Q: The target is ribosomal RNA small subunit methyltransferase H from Bacillota, possibly just one domain of it: MTQEELQGLLTDNADEPNAFILARAMISARKKGVPLNTTTQLRDVIKDALKVLPSQNREEEIKKACQRCFQALRIEVNHELEALYVFLEKLPSVLASGGRVAILTFHSGEDRLVKKSFQHLYREGVYREIAPDPIRPSQEECNSNSRARSANLRWAIKA

The starting design is a minibinder of 67 residues: DDDDDDEDLKAIIAIFADALKKQGFDLNKVGFDKLSEVKNKSIEEIRKAAKKKGMSDGKYFIVILSN

Where do the two meet?

A: The binder's strand pairs with the target strand running from Arg100 to Leu104. On one side, the binder's first helix lies against target residues including Phe106, Pro137 and Leu153. On the other, a loop and the second helix cover the target's helical face from Ala83 to Val94. All structures and outcomes here are computed, and none is measured.

Q: With the starting design as the baseline, what does Lys39→Leu do in the loop between the binder's helices?

A: Computed binding goes down. Lys39 rests against the target's Ala83, while the leucine variant cannot be placed reliably, so its contacts are unknown. The position may suit a flexible, charged side chain better than a purely hydrophobic one. Lysine stays.

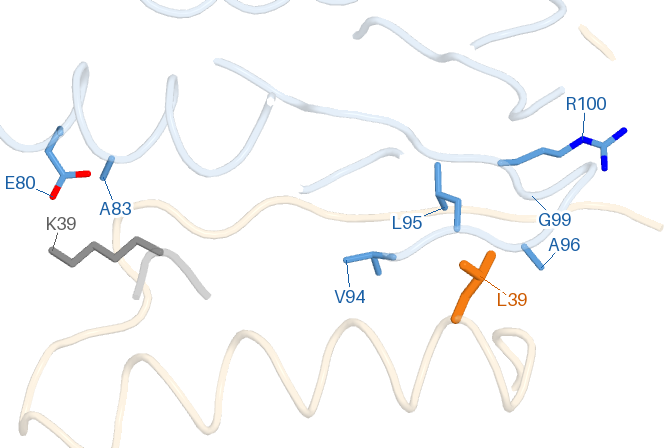
Lys39→Leu laid onto the baseline's pose near target Glu80 and Ala83, with the old side chain gray, the new one orange and target residues blue. Each close-up shows one of several predicted models, with close polar atoms joined by dashes; the text goes by what most predictions agree on, which may be fewer bonds.

Q: What about Gln23→Arg, in the first helix?

A: The swap is predicted to be tolerated, with no clear gain. Both residues lean on the target's Trp155 and make a backbone hydrogen bond with its Arg100. The added charge finds no new partner, and the baseline keeps glutamine.

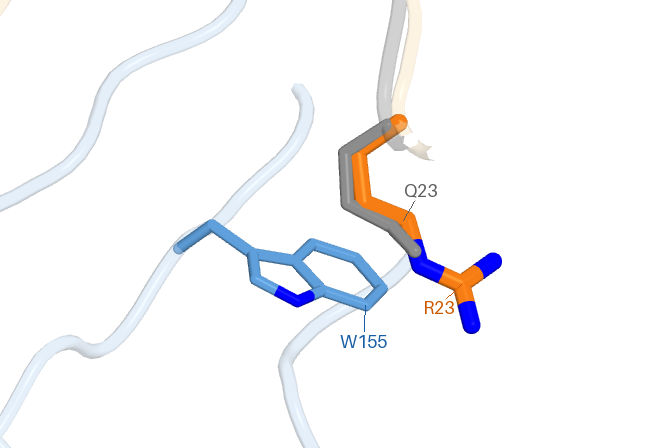
Gln23→Arg beside the target's Trp155.

Q: Back in the loop, how does Leu35→Glu fare?

A: It is predicted to weaken binding and is dropped. Leu35 sits on a hydrophobic patch formed by the target's Ala83, Leu84 and Phe87, whereas the placement of glutamate is uncertain. A carboxylate would probably pay to shed its water there and get little in return.

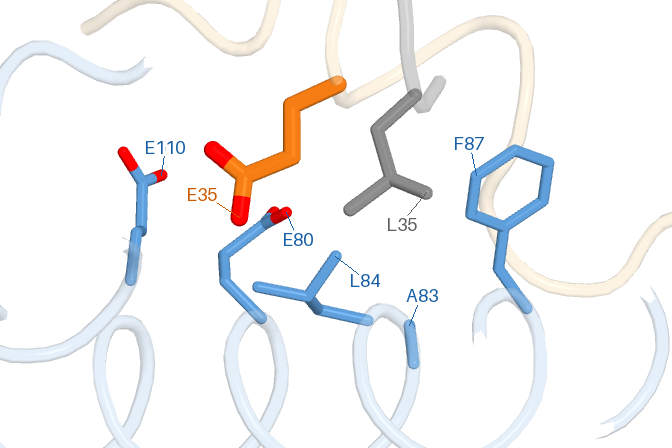
Leu35→Glu with target Ala83, Leu84 and Phe87.

Q: And Ile12→Gln, in the first helix?

A: Computed binding is about the same. Ile12 touches the target's Phe106 and Arg147. Glutamine keeps Phe106, gives up Arg147 and forms a hydrogen bond to the target's Asn145. The new polar contact may roughly offset the lost packing, and isoleucine remains.

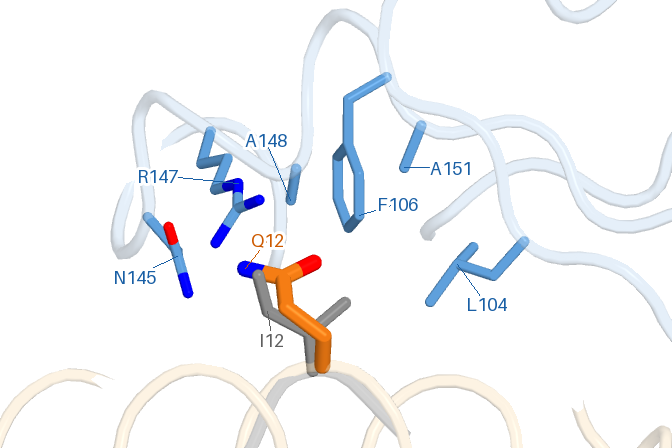
Ile12→Gln among target Phe106, Asn145 and Arg147.

Q: What does Ile12→Val do at the same position?

A: This too is predicted to be neutral, so it is not adopted. Valine holds on to the target's Phe106 and Arg147 and also meets Leu104. Elsewhere, binder Arg47 gains contact with target Val94, and binder Phe61 with target Leu95. Extra contacts evidently need not add up to better computed binding.

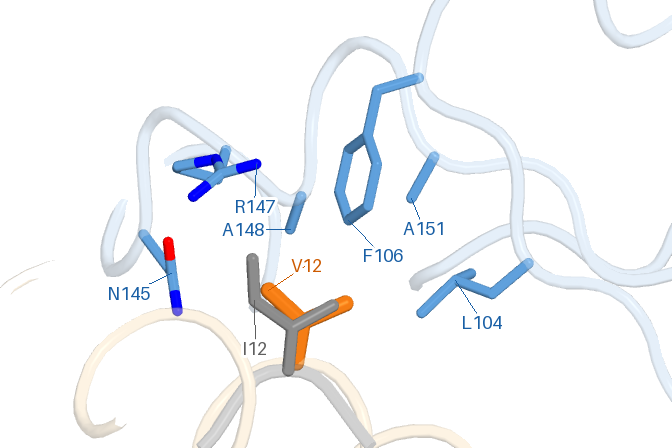
Ile12→Val among target Leu104, Phe106 and Arg147.

Q: On the binder's strand, what comes of Ile64→Trp?

A: Computed binding hardly moves. Tryptophan lies against the target's Leu104 as isoleucine does, and its large ring picks up no further partner. Binder Ile46 and Arg47 gain contacts with target Phe87 and Val94, respectively, while binder Asp8 loses its salt bridge to target Arg147. These shifts may cancel out. The baseline is unchanged.

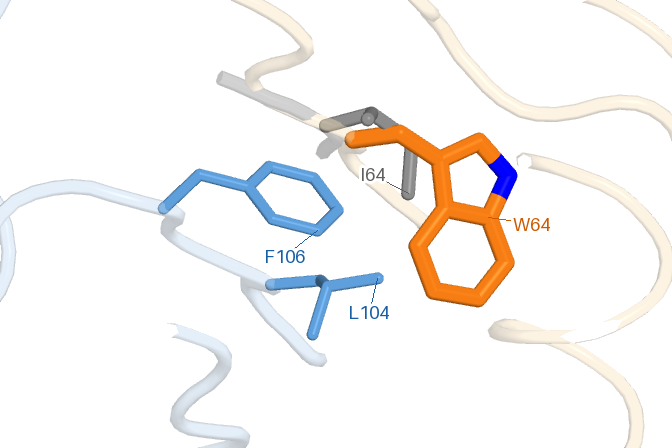
Ile64→Trp next to target Leu104 and Phe106.

Q: What about Leu65→Met, just past the strand?

A: That swap is computed to be favorable, and Met65 joins the baseline. Like leucine, it touches the target's Leu84, Thr105 and Glu110 and pairs with the backbone of Leu104. Contact with target Ile103 disappears, while binder Asn67 now reaches target Phe106. The flexible, unbranched methionine may fit more comfortably, though the contacts alone do not establish why.

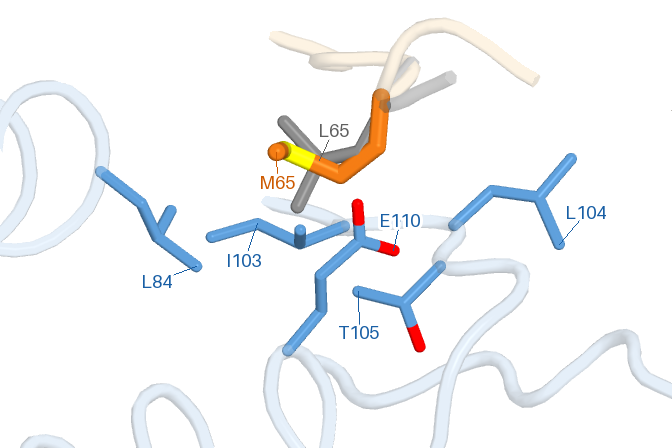
Leu65→Met with target Leu84, Ile103, Leu104, Thr105 and Glu110.

Q: On that baseline, what does Leu35→Phe do?

A: It is predicted to strengthen binding and is carried forward alongside Met65. Phenylalanine meets the same target residues as leucine: Ala83, Leu84 and Phe87. Its broad ring plausibly covers this hydrophobic patch more fully and gives Phe87 an aromatic neighbor.

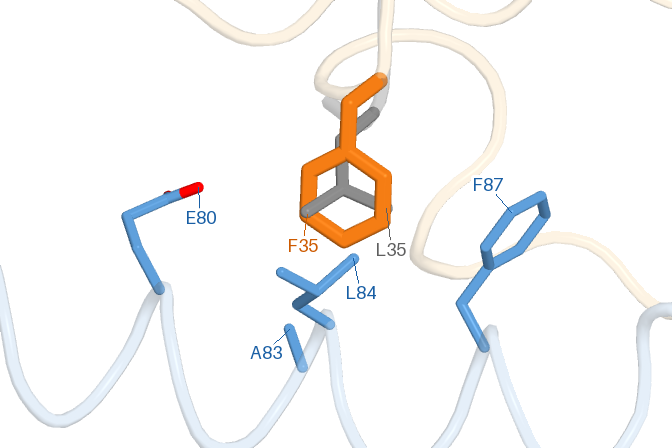
Leu35→Phe beside target Glu80, Ala83, Leu84 and Phe87.

Q: How does Phe35→Ala compare?

A: Computed binding goes down sharply, so Phe35 stays. Alanine makes no lasting contact with the target, probably because a methyl group cannot reach the patch. The salt bridge that binder Lys39 makes with target Glu80 in this baseline also goes, as do the contacts of binder Asp8 with target Arg147 and binder Phe61 with target Val94.

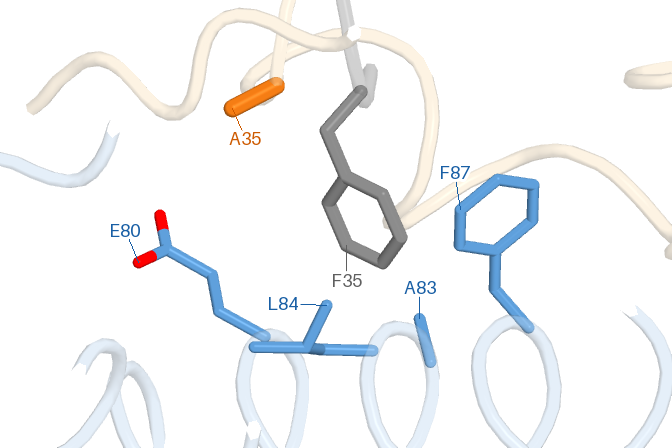
Phe35→Ala with target Glu80, Ala83, Leu84 and Phe87.

Q: What happens with Gly24→Lys, just after the first helix?

A: It is predicted to be tolerated but no better, and glycine is retained. Either residue only grazes the target's Arg100, which suggests that this loop position contributes little directly. Farther away, target Arg147 gains a hydrogen bond from binder Asn67 and loses its contact with binder Asp8.

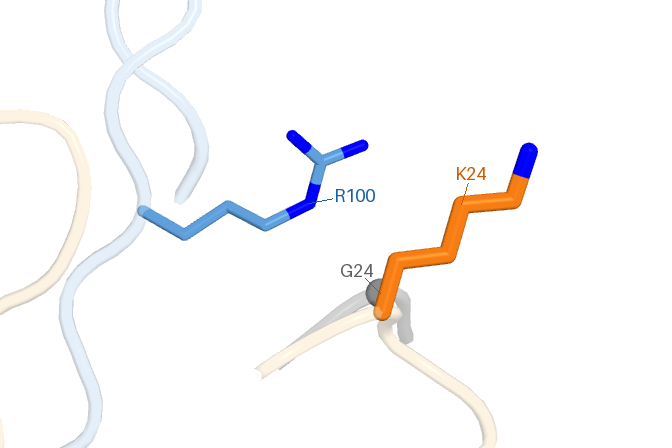
Gly24→Lys near the target's Arg100.

Q: And Phe35→Ile?

A: This variant is computed to be unfavorable and is set aside. Isoleucine still reaches the target's Ala83, Leu84 and Phe87, but the salt bridge from binder Lys39 to target Glu80 is lost. A smaller side chain that branches close to the backbone may touch the same residues while covering them less well.

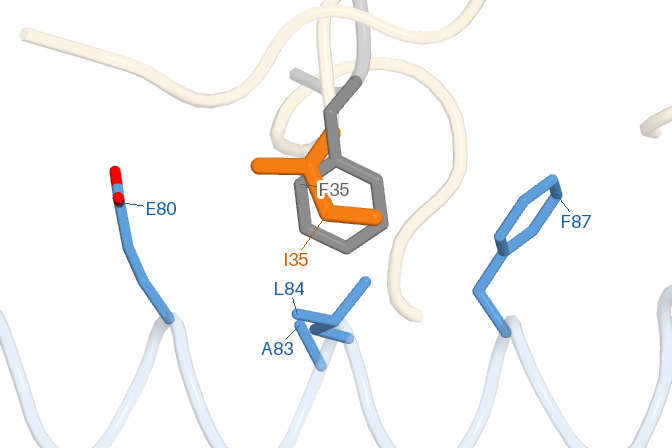
Phe35→Ile alongside target Glu80, Ala83, Leu84 and Phe87.

Q: Earlier in that loop, what is the effect of Phe25→Lys?

A: It is predicted to be severely damaging. Phe25 lies across the target's strand at Arg100, Val101 and Ala102, and with lysine no dependable bound arrangement emerges. Likely causes are the loss of aromatic packing and a positive charge brought near Arg100. The baseline keeps Phe25.

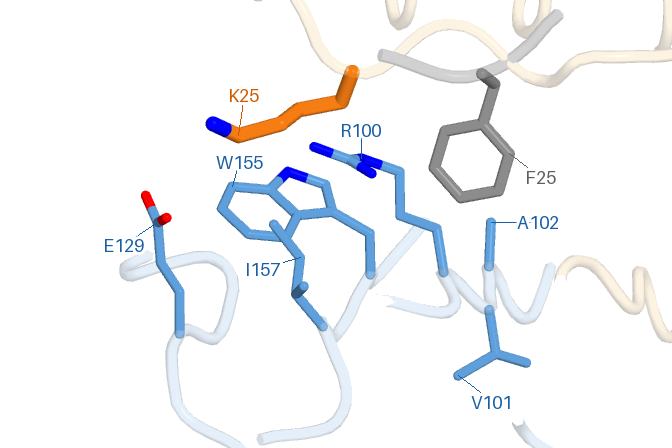
Phe25→Lys laid onto the baseline's pose, with target Arg100, Val101, Ala102 and Trp155.

Q: What about Lys59→Asn, just before the binder's strand?

A: Computed binding goes down, and lysine is kept. Both residues make the same backbone hydrogen bond with the target's Arg100, so the local contact does not explain it. The losses lie elsewhere: binder Arg47 no longer bonds to the backbone of target Val94, binder Phe61 leaves target Val101, and binder Ile64 leaves target Phe106. The strand may be seated differently.

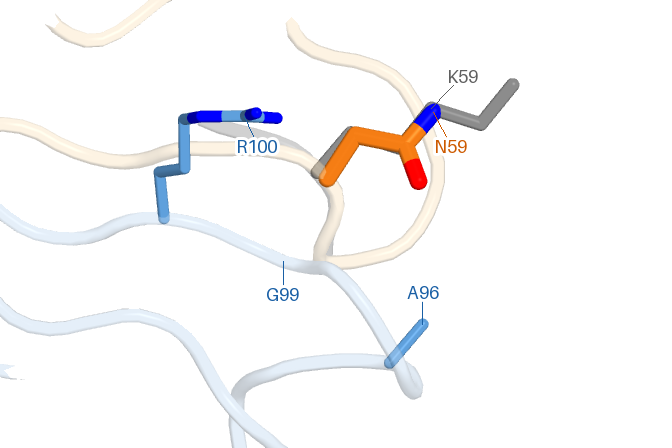
Lys59→Asn near target Ala96, Gly99 and Arg100.

Q: How does Phe35→Val turn out?

A: It is predicted to weaken binding greatly and is not kept. Valine still touches the target's Ala83, Leu84 and Phe87. Binder Lys39 trades its salt bridge with target Glu80 for a backbone hydrogen bond with target Lys90, and binder Ile64 loses target Phe106. Since valine and alanine cost more than isoleucine, hydrophobic bulk seems to matter at position 35.

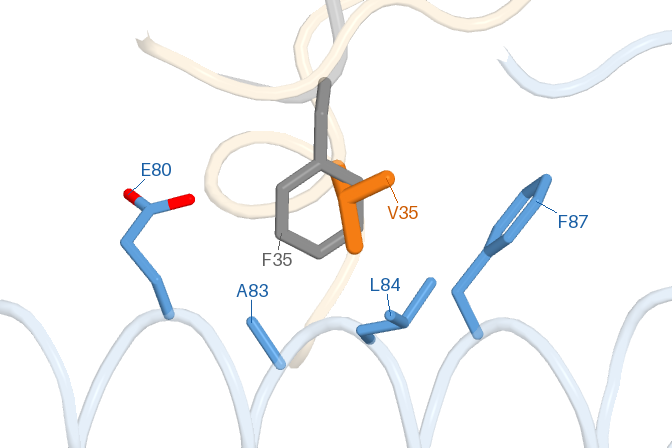
Phe35→Val next to target Glu80, Ala83, Leu84 and Phe87.

Q: In the first helix, what does Leu9→Asn do?

A: Computed binding goes up, and Asn9 enters the baseline. Although Leu9 touches the target's Phe106 in the starting design, it has no stable partner by this stage. Asparagine forms a hydrogen bond to target Arg147, while binder Asp8 loses contact with that residue. The gain plausibly comes from replacing an idle hydrophobic group with an amide that can accept a bond from arginine.

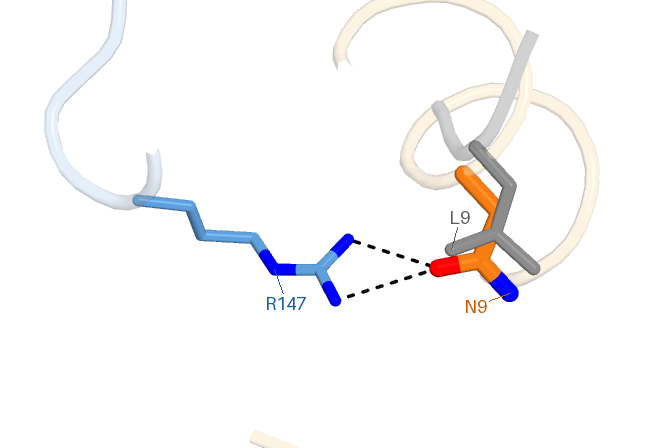
Leu9→Asn beside the target's Arg147.

Q: And Phe61→Ile, on the strand?

A: Predicted binding stays about level, so Phe61 remains. Isoleucine preserves the backbone bonds to target Arg100 and Ala102 and the contacts with Val94 and Val101, but exchanges Phe87 and Leu91 for Leu95. Binder Phe35 also reaches target Glu80, and binder Arg47 bonds to the backbone of target Ser93. With strand pairing intact, this spot seems to accept different hydrophobic shapes.

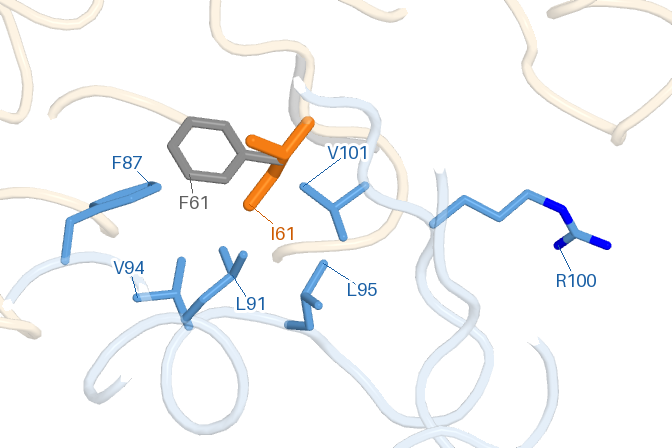
Phe61→Ile among target Phe87, Leu91, Val94, Leu95 and Val101.

Q: Which design comes out best overall?

A: The one carrying Leu65→Met, Leu35→Phe and Leu9→Asn. Its computed binding is far better than that of the starting design, and its interface is predicted with confidence. Its sequence is: DDDDDDEDNKAIIAIFADALKKQGFDLNKVGFDKFSEVKNKSIEEIRKAAKKKGMSDGKYFIVIMSN

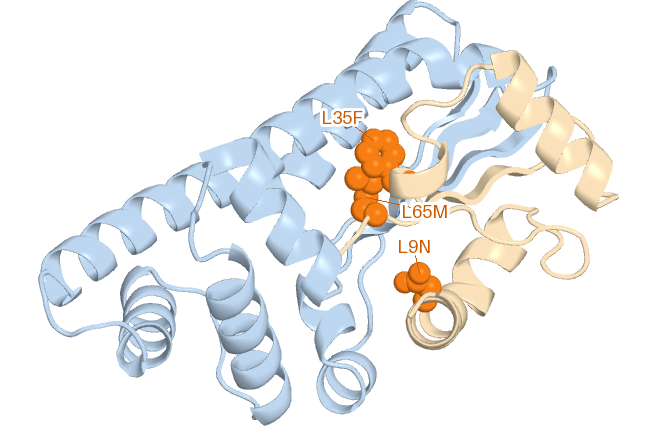
The whole final complex, with the target pale blue, the binder pale orange and the side chains that differ from the start as orange spheres.

Q: So what does this target want from a binder?

A: The predictions favor a paired strand with hydrophobic cover on both sides. Binder residues 58, 59, 61, 63 and 65 supply the backbone hydrogen bonds. Position 35 does best with a large aromatic side chain on the target's Ala83, Leu84 and Phe87, and position 25 strongly favors phenylalanine over lysine. Methionine is preferred to leucine at 65. Binder Phe16 also sits in a broad pocket that includes target Leu104, Pro137 and Leu153, though no variant tests it.

Around that core, the predictions favor asparagine at 9 facing target Arg147, lysine at 39 near target Glu80, and lysine at 59. Binder positions 12, 23, 24, 61 and 64 accept the swaps tried without clear benefit. The choices computed to be unfavorable are a small, beta-branched or acidic residue at 35, lysine at 25, leucine at 39 and asparagine at 59.